Scientist: Which surface of protoporphyrinogen oxidase does this minibinder cover?

Colleague: A largely hydrophobic helical face and the loops beside it, with charged residues around the edges. All structures and binding outcomes here are computed, not measured.

Scientist: Here is the target: MNNIIIYGSHYGATERYAKELSKETNIEAVTFKEIANVNHYDQIIYLGGLYAGGVYGMSKTLKKLKDIKSKKIIIATVGLADPKNEKNIKNIKNHMKKQLDEDIFKNAKIFHLRGAIDYSKLGFIHKTMMKALIIKIKRTSNDKKTSEDTMILETYNKKVDFVDLSSLNEILNEIIL

And the starting binder: DSFFLLDFALYLAQLFAKYNKDDGFKELSEEELEKLGENMVSAAKYFKENGAFGKDEEKQEEVFKEFLEENR

Folding the sequences together gives this model.
């Protein structure tokens, strides 16, 4: 049985999860940019950071898959959005459904992990754009603020680390070794 | 709905940083910052309207550059 962990990481949190999963399973972890032949593998574990309406690197990597029913596909999203909020999960899954062929989406086991961000590492314009968003959210009346708006306000300009390596336990239980 | 996941907001802000120069973002008034926030929302709408979600990163950056040209 040929196994692979593939990851796409913007801020490092996804890579942290992928490396820990690799250590726990003894399965090789590679960035999606370096994978040569995804169809060589029988079990594929994809970890990707959330980005503009989707999972980083996921579509480019998984659209190459053939013979989906013979493969074990595990996908983990890594994001700052709270996975306990049903609206967040609904949005994430809706975008994943648009990124993936229907047969892949229906056959995959999907998990949602929390990531990390350090505002002090953001460049000047990046911080300025987030400041502009914060001003817009603050001018929204409290009864119209979403839970996501509140979380953005509460985490603004901080080092936020929601990475919880114990959340990999559900994924470890799903992996066939 | 009119949702901004923090992950999407951070990524979109990163695109603004990649394709703009510091000069245009220094010493902004409150009114200028408010307009910049509206521009960020407009960029998000542009992504949705032009099918950028679920595309690879190279294509998404092309869509973002088109947004900048049309909305500067």
């Amino acid at each position: 049985m040929n196994n692979i962990i593939i990851y796409g990481s913007h801020y490092g949190a996804t890579e942290r999860y992928a490396k820990e999963l690799s250590k726990e399973t003894n399965i090789e972890a590679v960035t999606f940019k370096e994978i040569a032949n995804v169809n060589h593998y029988d079990q594929i574990i994809y970890l990707g950071g959330l980005y503009a309406g989707g999972v980083y690197g996921m579509s480019k990597t998984l659209k190459k898959l053939k013979d989906i029913k013979s493969k074990k596909i595990i996908i983990a999203t890594v994001g700052l959005a709270d996975p306990k909020n049903e609206k967040n999960i609904k949005n994430i899954k809706n975008h994943m459904k648009k990124q993936l062929d229907e047969d892949i989406f229906k056959n995959a086991k999907i998990f949602h992990l929390r990531g990390a961000i350090d505002y002090s590492k953001l460049g000047f314009i990046h911080k300025t754009m987030m400041k502009a968003l914060i001003i817009k959210i603050k001018r929204t009346s409290n009864d119209k603020k979403t839970s996501e708006d509140t979380m953005i306000l509460e985490t603004y300009n901080k080092k936020v680390d929601f990475v919880d390596l114990s959340s990999l336990n559900e994924i470890l239980n799903e992996i066939i070794l | 709905d009119s949702f901004f996941l923090l992950d999407f907001a951070l990524y979109l802000a990163q695109l603004f940083a990649k394709y703009n120069k510091d000069d245009g973002f220094k010493e902004l008034s409150e009114e200028e910052l408010e307009k910049l926030g509206e521009n960020m929302v407009s960029a998000a709408k542009y992504f949705k309207e032009n099918g950028a979600f679920g595309k690879d990163e190279e294509k998404q950056e092309e869509v973002f550059k088109e947004f900048l040209e049309e909305n500067r």

Classify the effect of L5K/Y11A/K55D on binding.

Colleague: Increased, in the prediction. Binder K5 gains a salt bridge to target D149, and A11 keeps the tyrosine's contacts with target Y51 and A52. D55 trades one hydrogen bond to target Y51 for bonds to Q99 and the G57–K60 backbone. Aspartate probably suits the exposed amides where that target helix begins, though no swap is isolated. All three carry forward into the best design so far.

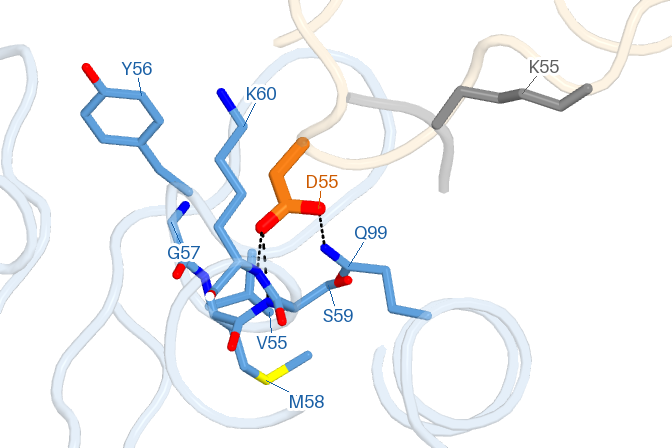
K55D near target G57–K60 and Q99, with the old binder overlaid on the new pose, the old side chain gray, the new orange and target residues blue. Only one of the repeated predictions is pictured each time, with dashes for its possible hydrogen bonds; the text counts only contacts that most of the models share.

Scientist: What's the verdict on A11V/E57M?

Colleague: Unfavorable: weaker predicted binding than the best design so far, so neither stays. Binder V11 keeps target A52 but loses Y51, perhaps because a branched side chain fits awkwardly there. Binder position 57 only grazes the target either way.

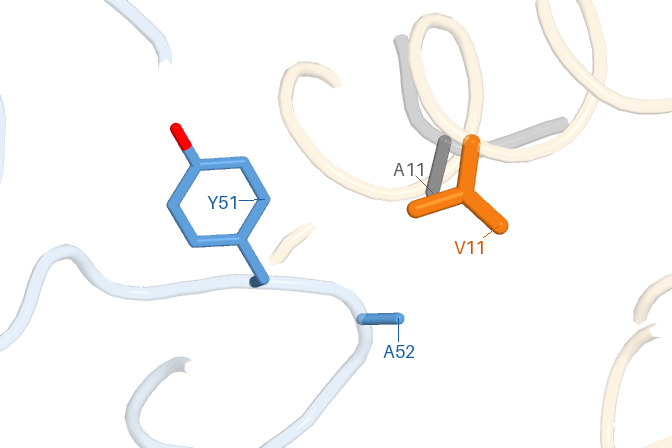
A11V beside target Y51 and A52.

Scientist: Would ordering F16M/L36Y give me a better binder?

Colleague: No, a far worse one is expected. Binder M16 still rests on target M129, but Y36 loses leucine's contact with M129 and only brushes A132. The large, polar-tipped ring may fit this hydrophobic patch poorly.

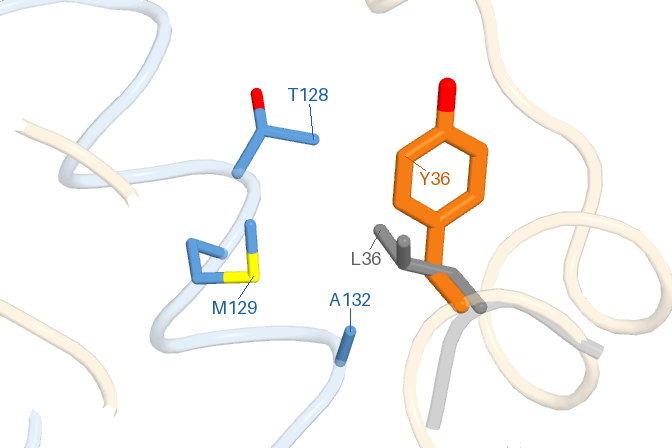
L36Y with target T128, M129 and A132.

Scientist: True or false: F3N/D55P strengthens binding.

Colleague: False; predicted binding gets much weaker. Binder F3 lies against target L50, A81, N88, N91 and I92, and the smaller, polar asparagine leaves that site. P55 touches target G54 but cannot reproduce aspartate's hydrogen bonds. Either loss could matter.

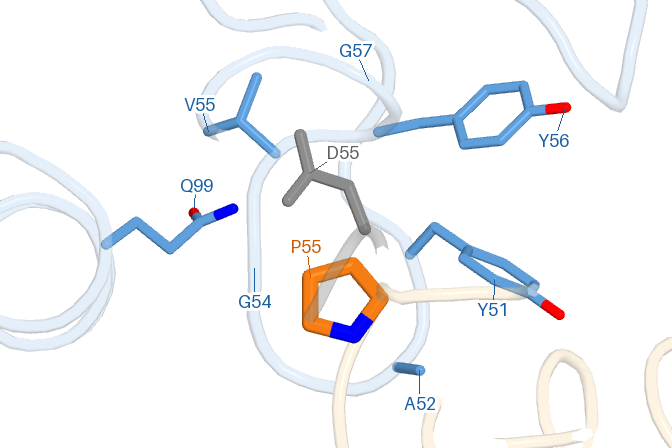
D55P near target G54, Y56, G57 and Q99.

Scientist: Does binding rise after F25L/G37A/D55K?

Colleague: No, it falls in the model. Binder L25 keeps target F124 and I125 but loses T128, while A37 settles against A132. K55 gives up all of aspartate's hydrogen bonds, again suggesting that this site wants a hydrogen-bond acceptor.

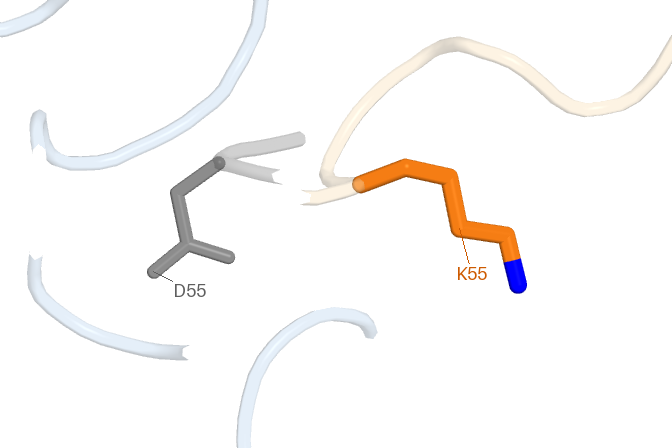
D55K, with the old binder overlaid on the new pose and no target residue close enough to draw.

Scientist: How would you classify F3L/A11I/M40E?

Colleague: Predicted binding is greatly decreased. No reliable pose emerges, so the new contacts are unknown. The swaps remove binder F3's ring, put a branched residue by target Y51 and A52, and bring charge to a position that touches target M129. Any could contribute.

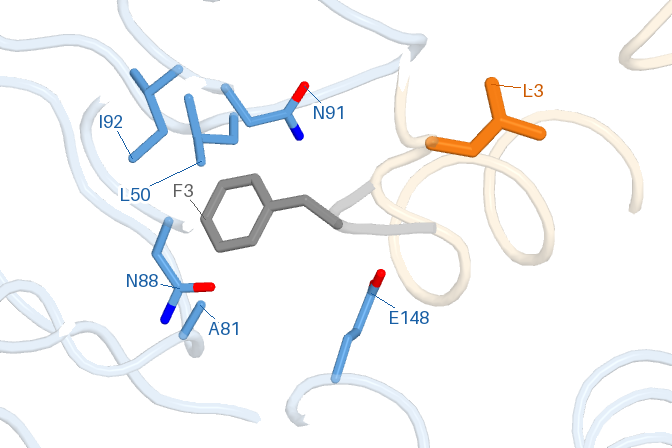
F3L overlaid on the earlier design's pose, near target L50, A81, N88, N91 and I92.

Scientist: And the verdict on D7L/E57V?

Colleague: Strongly unfavorable: much weaker computed binding. Binder L7 touches target L50 and Y51 just as aspartate does, and V57 loses only glancing contacts. Binder D55 drops its bond to the target K60 backbone, but these changes hardly explain so large a fall.

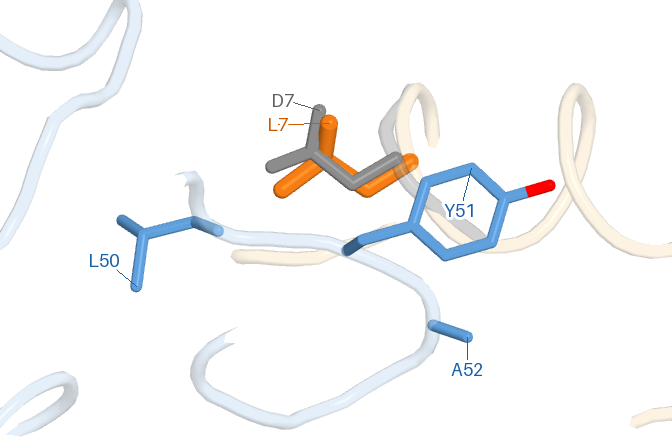
D7L beside target L50, Y51 and A52.

Scientist: Would K5Q/G54D give me a better binder?

Colleague: No, the prediction is a far worse one. Neutral Q5 on the binder loses the salt bridge to target D149 and the contacts with E148. Binder G54 forms a backbone hydrogen bond with target A52, which D54 loses, possibly because the loop needs glycine's flexibility.

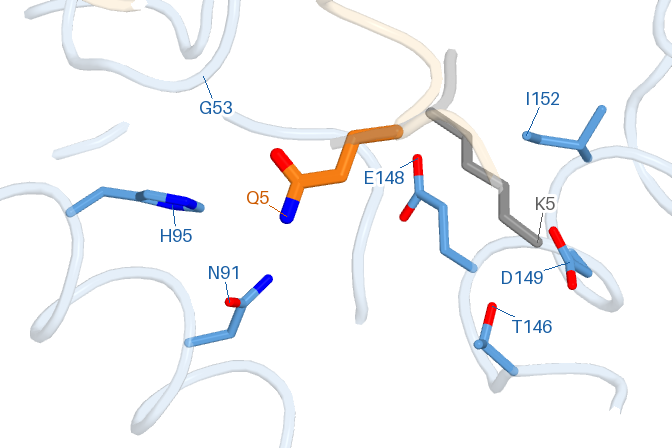
K5Q near target T146, E148, D149 and I152.

Scientist: True or false: A9F/L10Y strengthens binding.

Colleague: False; modelled binding gets weaker. The binder's new rings find other partners, F9 reaching target L133 and Y10 adding Y51 and H126, but both lose M130. The extra bulk may disturb the fit along the target helix, since binder A13 also loses target I125.

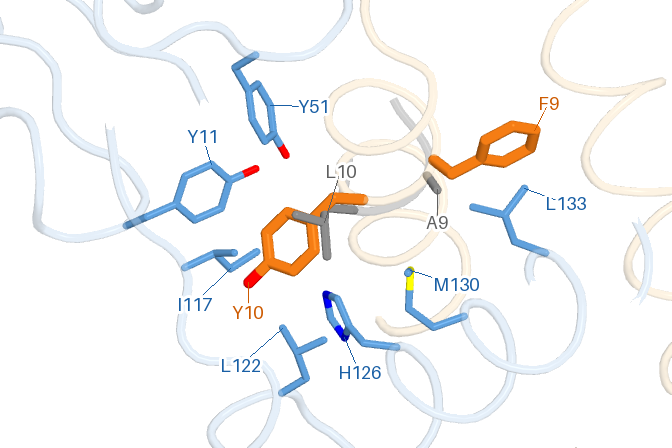
A9F/L10Y among target Y11, Y51, L122, H126, M130 and L133.

Scientist: Does binding rise after F3I/L36H/E38L?

Colleague: No, it is predicted to fall sharply. Binder I3 keeps most of phenylalanine's neighbors but loses target L50. The more polar H36 holds target M129 but loses A132, and L38 makes no lasting contact. Poorer hydrophobic packing is a plausible cause.

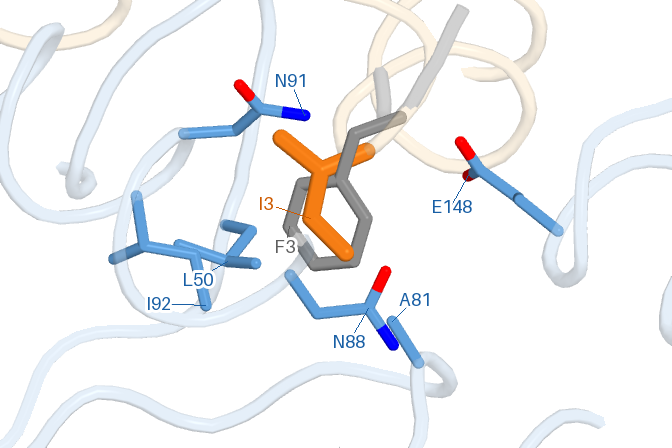
F3I with target L50, A81, N88, N91 and I92.

Scientist: Classify the effect of L6F/Q14D.

Colleague: Increased, by prediction. Binder F6 keeps target L80, M130 and I152 and adds I117 and Y119, apparently filling that hydrophobic pocket more fully. D14 retains the hydrogen bond to target H126 and adds one to Y51. Either could be responsible, and both join the best design so far.

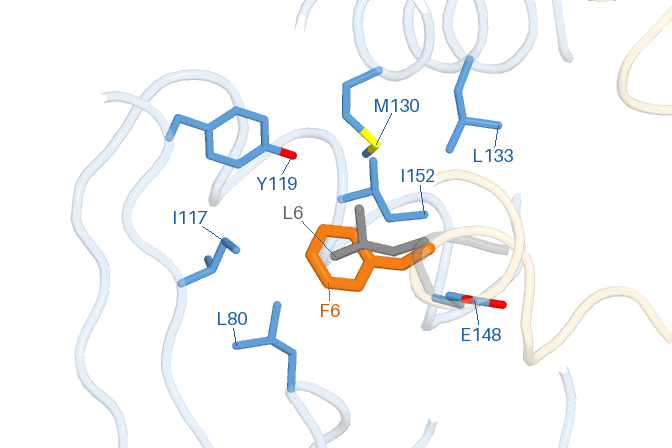
L6F among target L80, I117, Y119, M130 and I152.

Scientist: What's the verdict on F4S/D7E/E27G?

Colleague: Indifferent: no real change in predicted binding, so they aren't kept. Binder S4 exchanges packing against target G53 and H95 for a hydrogen bond to E148. E7 bonds to the target L80 backbone but brings its negative charge close to E148. G27 gives up only faint contacts. Gains and losses may cancel.

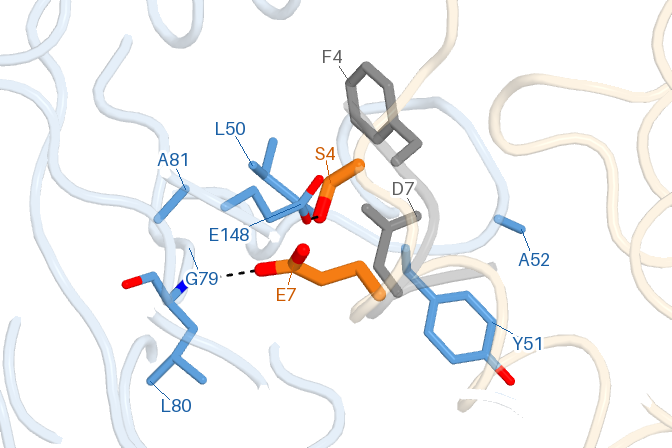
F4S/D7E near target L50, L80 and E148.

Scientist: Would ordering F16R/F25K/L33D give me a better binder?

Colleague: No, a much worse one, according to the model. Binder R16 loses target M129, K25 leaves F124 and I125, and D33 loses leucine's packing against K131, A132 and I135. Three charges replace hydrophobic side chains along a mostly nonpolar face, which likely explains the drop.

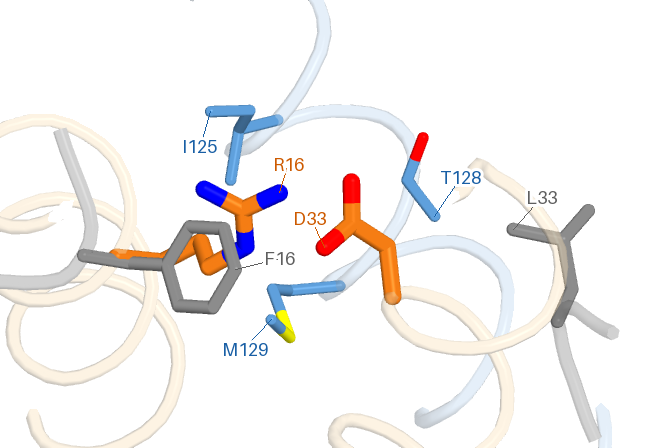
F16R/L33D near target I125, T128 and M129, with the old binder overlaid on the new pose.

Scientist: True or false: D7E/F53S strengthens binding.

Colleague: False; it is expected to weaken. Binder E7 adds target Y51 but again sits near the like charge of E148, while S53 loses the ring's packing against target G53. D7E also appears in the design that comes out level, so suspicion leans toward F53S, without settling it.

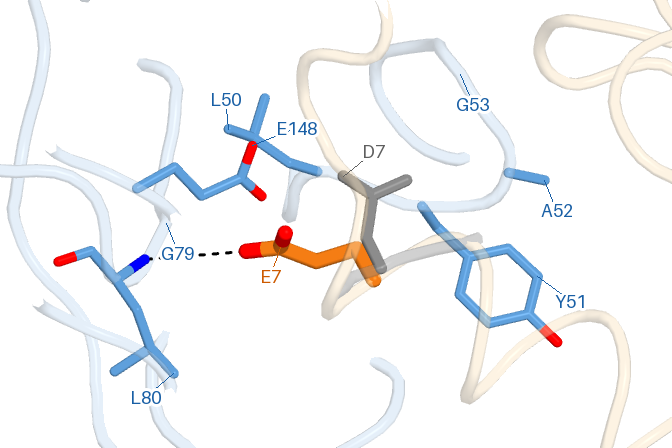
D7E near target L50, Y51, L80 and E148.

Scientist: Does binding rise after A13D/D14E/L33A?

Colleague: No, predicted binding falls steeply, and there is no trustworthy pose to inspect. Binder A13 sits against target I125, H126 and M129, probably a poor place for a charge. E14 lengthens a hydrogen-bonding side chain, and A33 removes hydrophobic bulk.

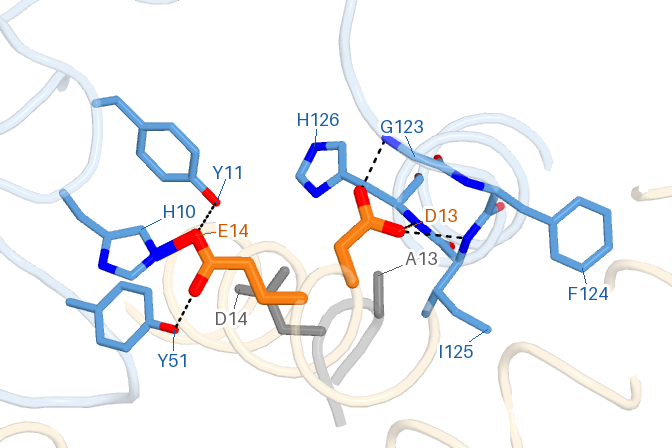
A13D/D14E near target Y51, I125 and H126.

Scientist: Which design is best overall?

Colleague: The one carrying L5K/L6F/Y11A/Q14D/K55D, with a confidently modelled interface and stronger predicted binding than the start: DSFFKFDFALALADLFAKYNKDDGFKELSEEELEKLGENMVSAAKYFKENGAFGDDEEKQEEVFKEFLEENR

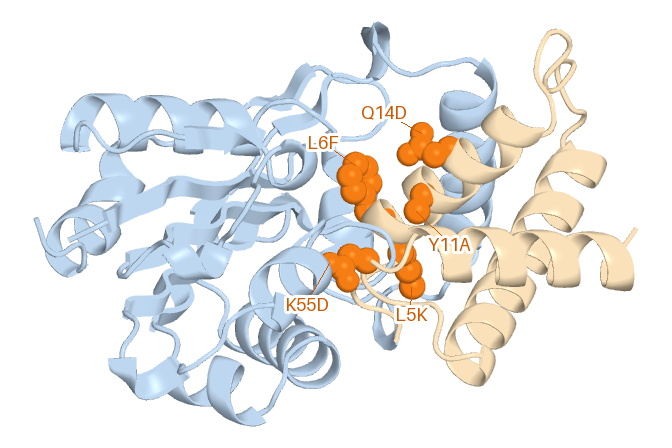
The final complex, with the target pale blue, the binder pale orange and side chains that differ from the start as orange spheres.

Scientist: So what does this target want from a binder?

Colleague: The swaps come in groups, so individual preferences are inferences. The predictions favor phenylalanine at binder position 6, in the pocket by target I117 and Y119, and hydrophobic F16, F25, L33 and L36 along the target's F124–I135 stretch. They also favor keeping binder F3, L10 and F53, with small side chains at 9, 11, 13 and 54.

The favored polar anchors are binder K5 by target D149, D14 by target Y51 and H126, and D55 at the target's G57–K60 backbone. Avoid charges on the hydrophobic face, bulky rings at binder positions 9, 10 and 36, and swaps that give up those anchors.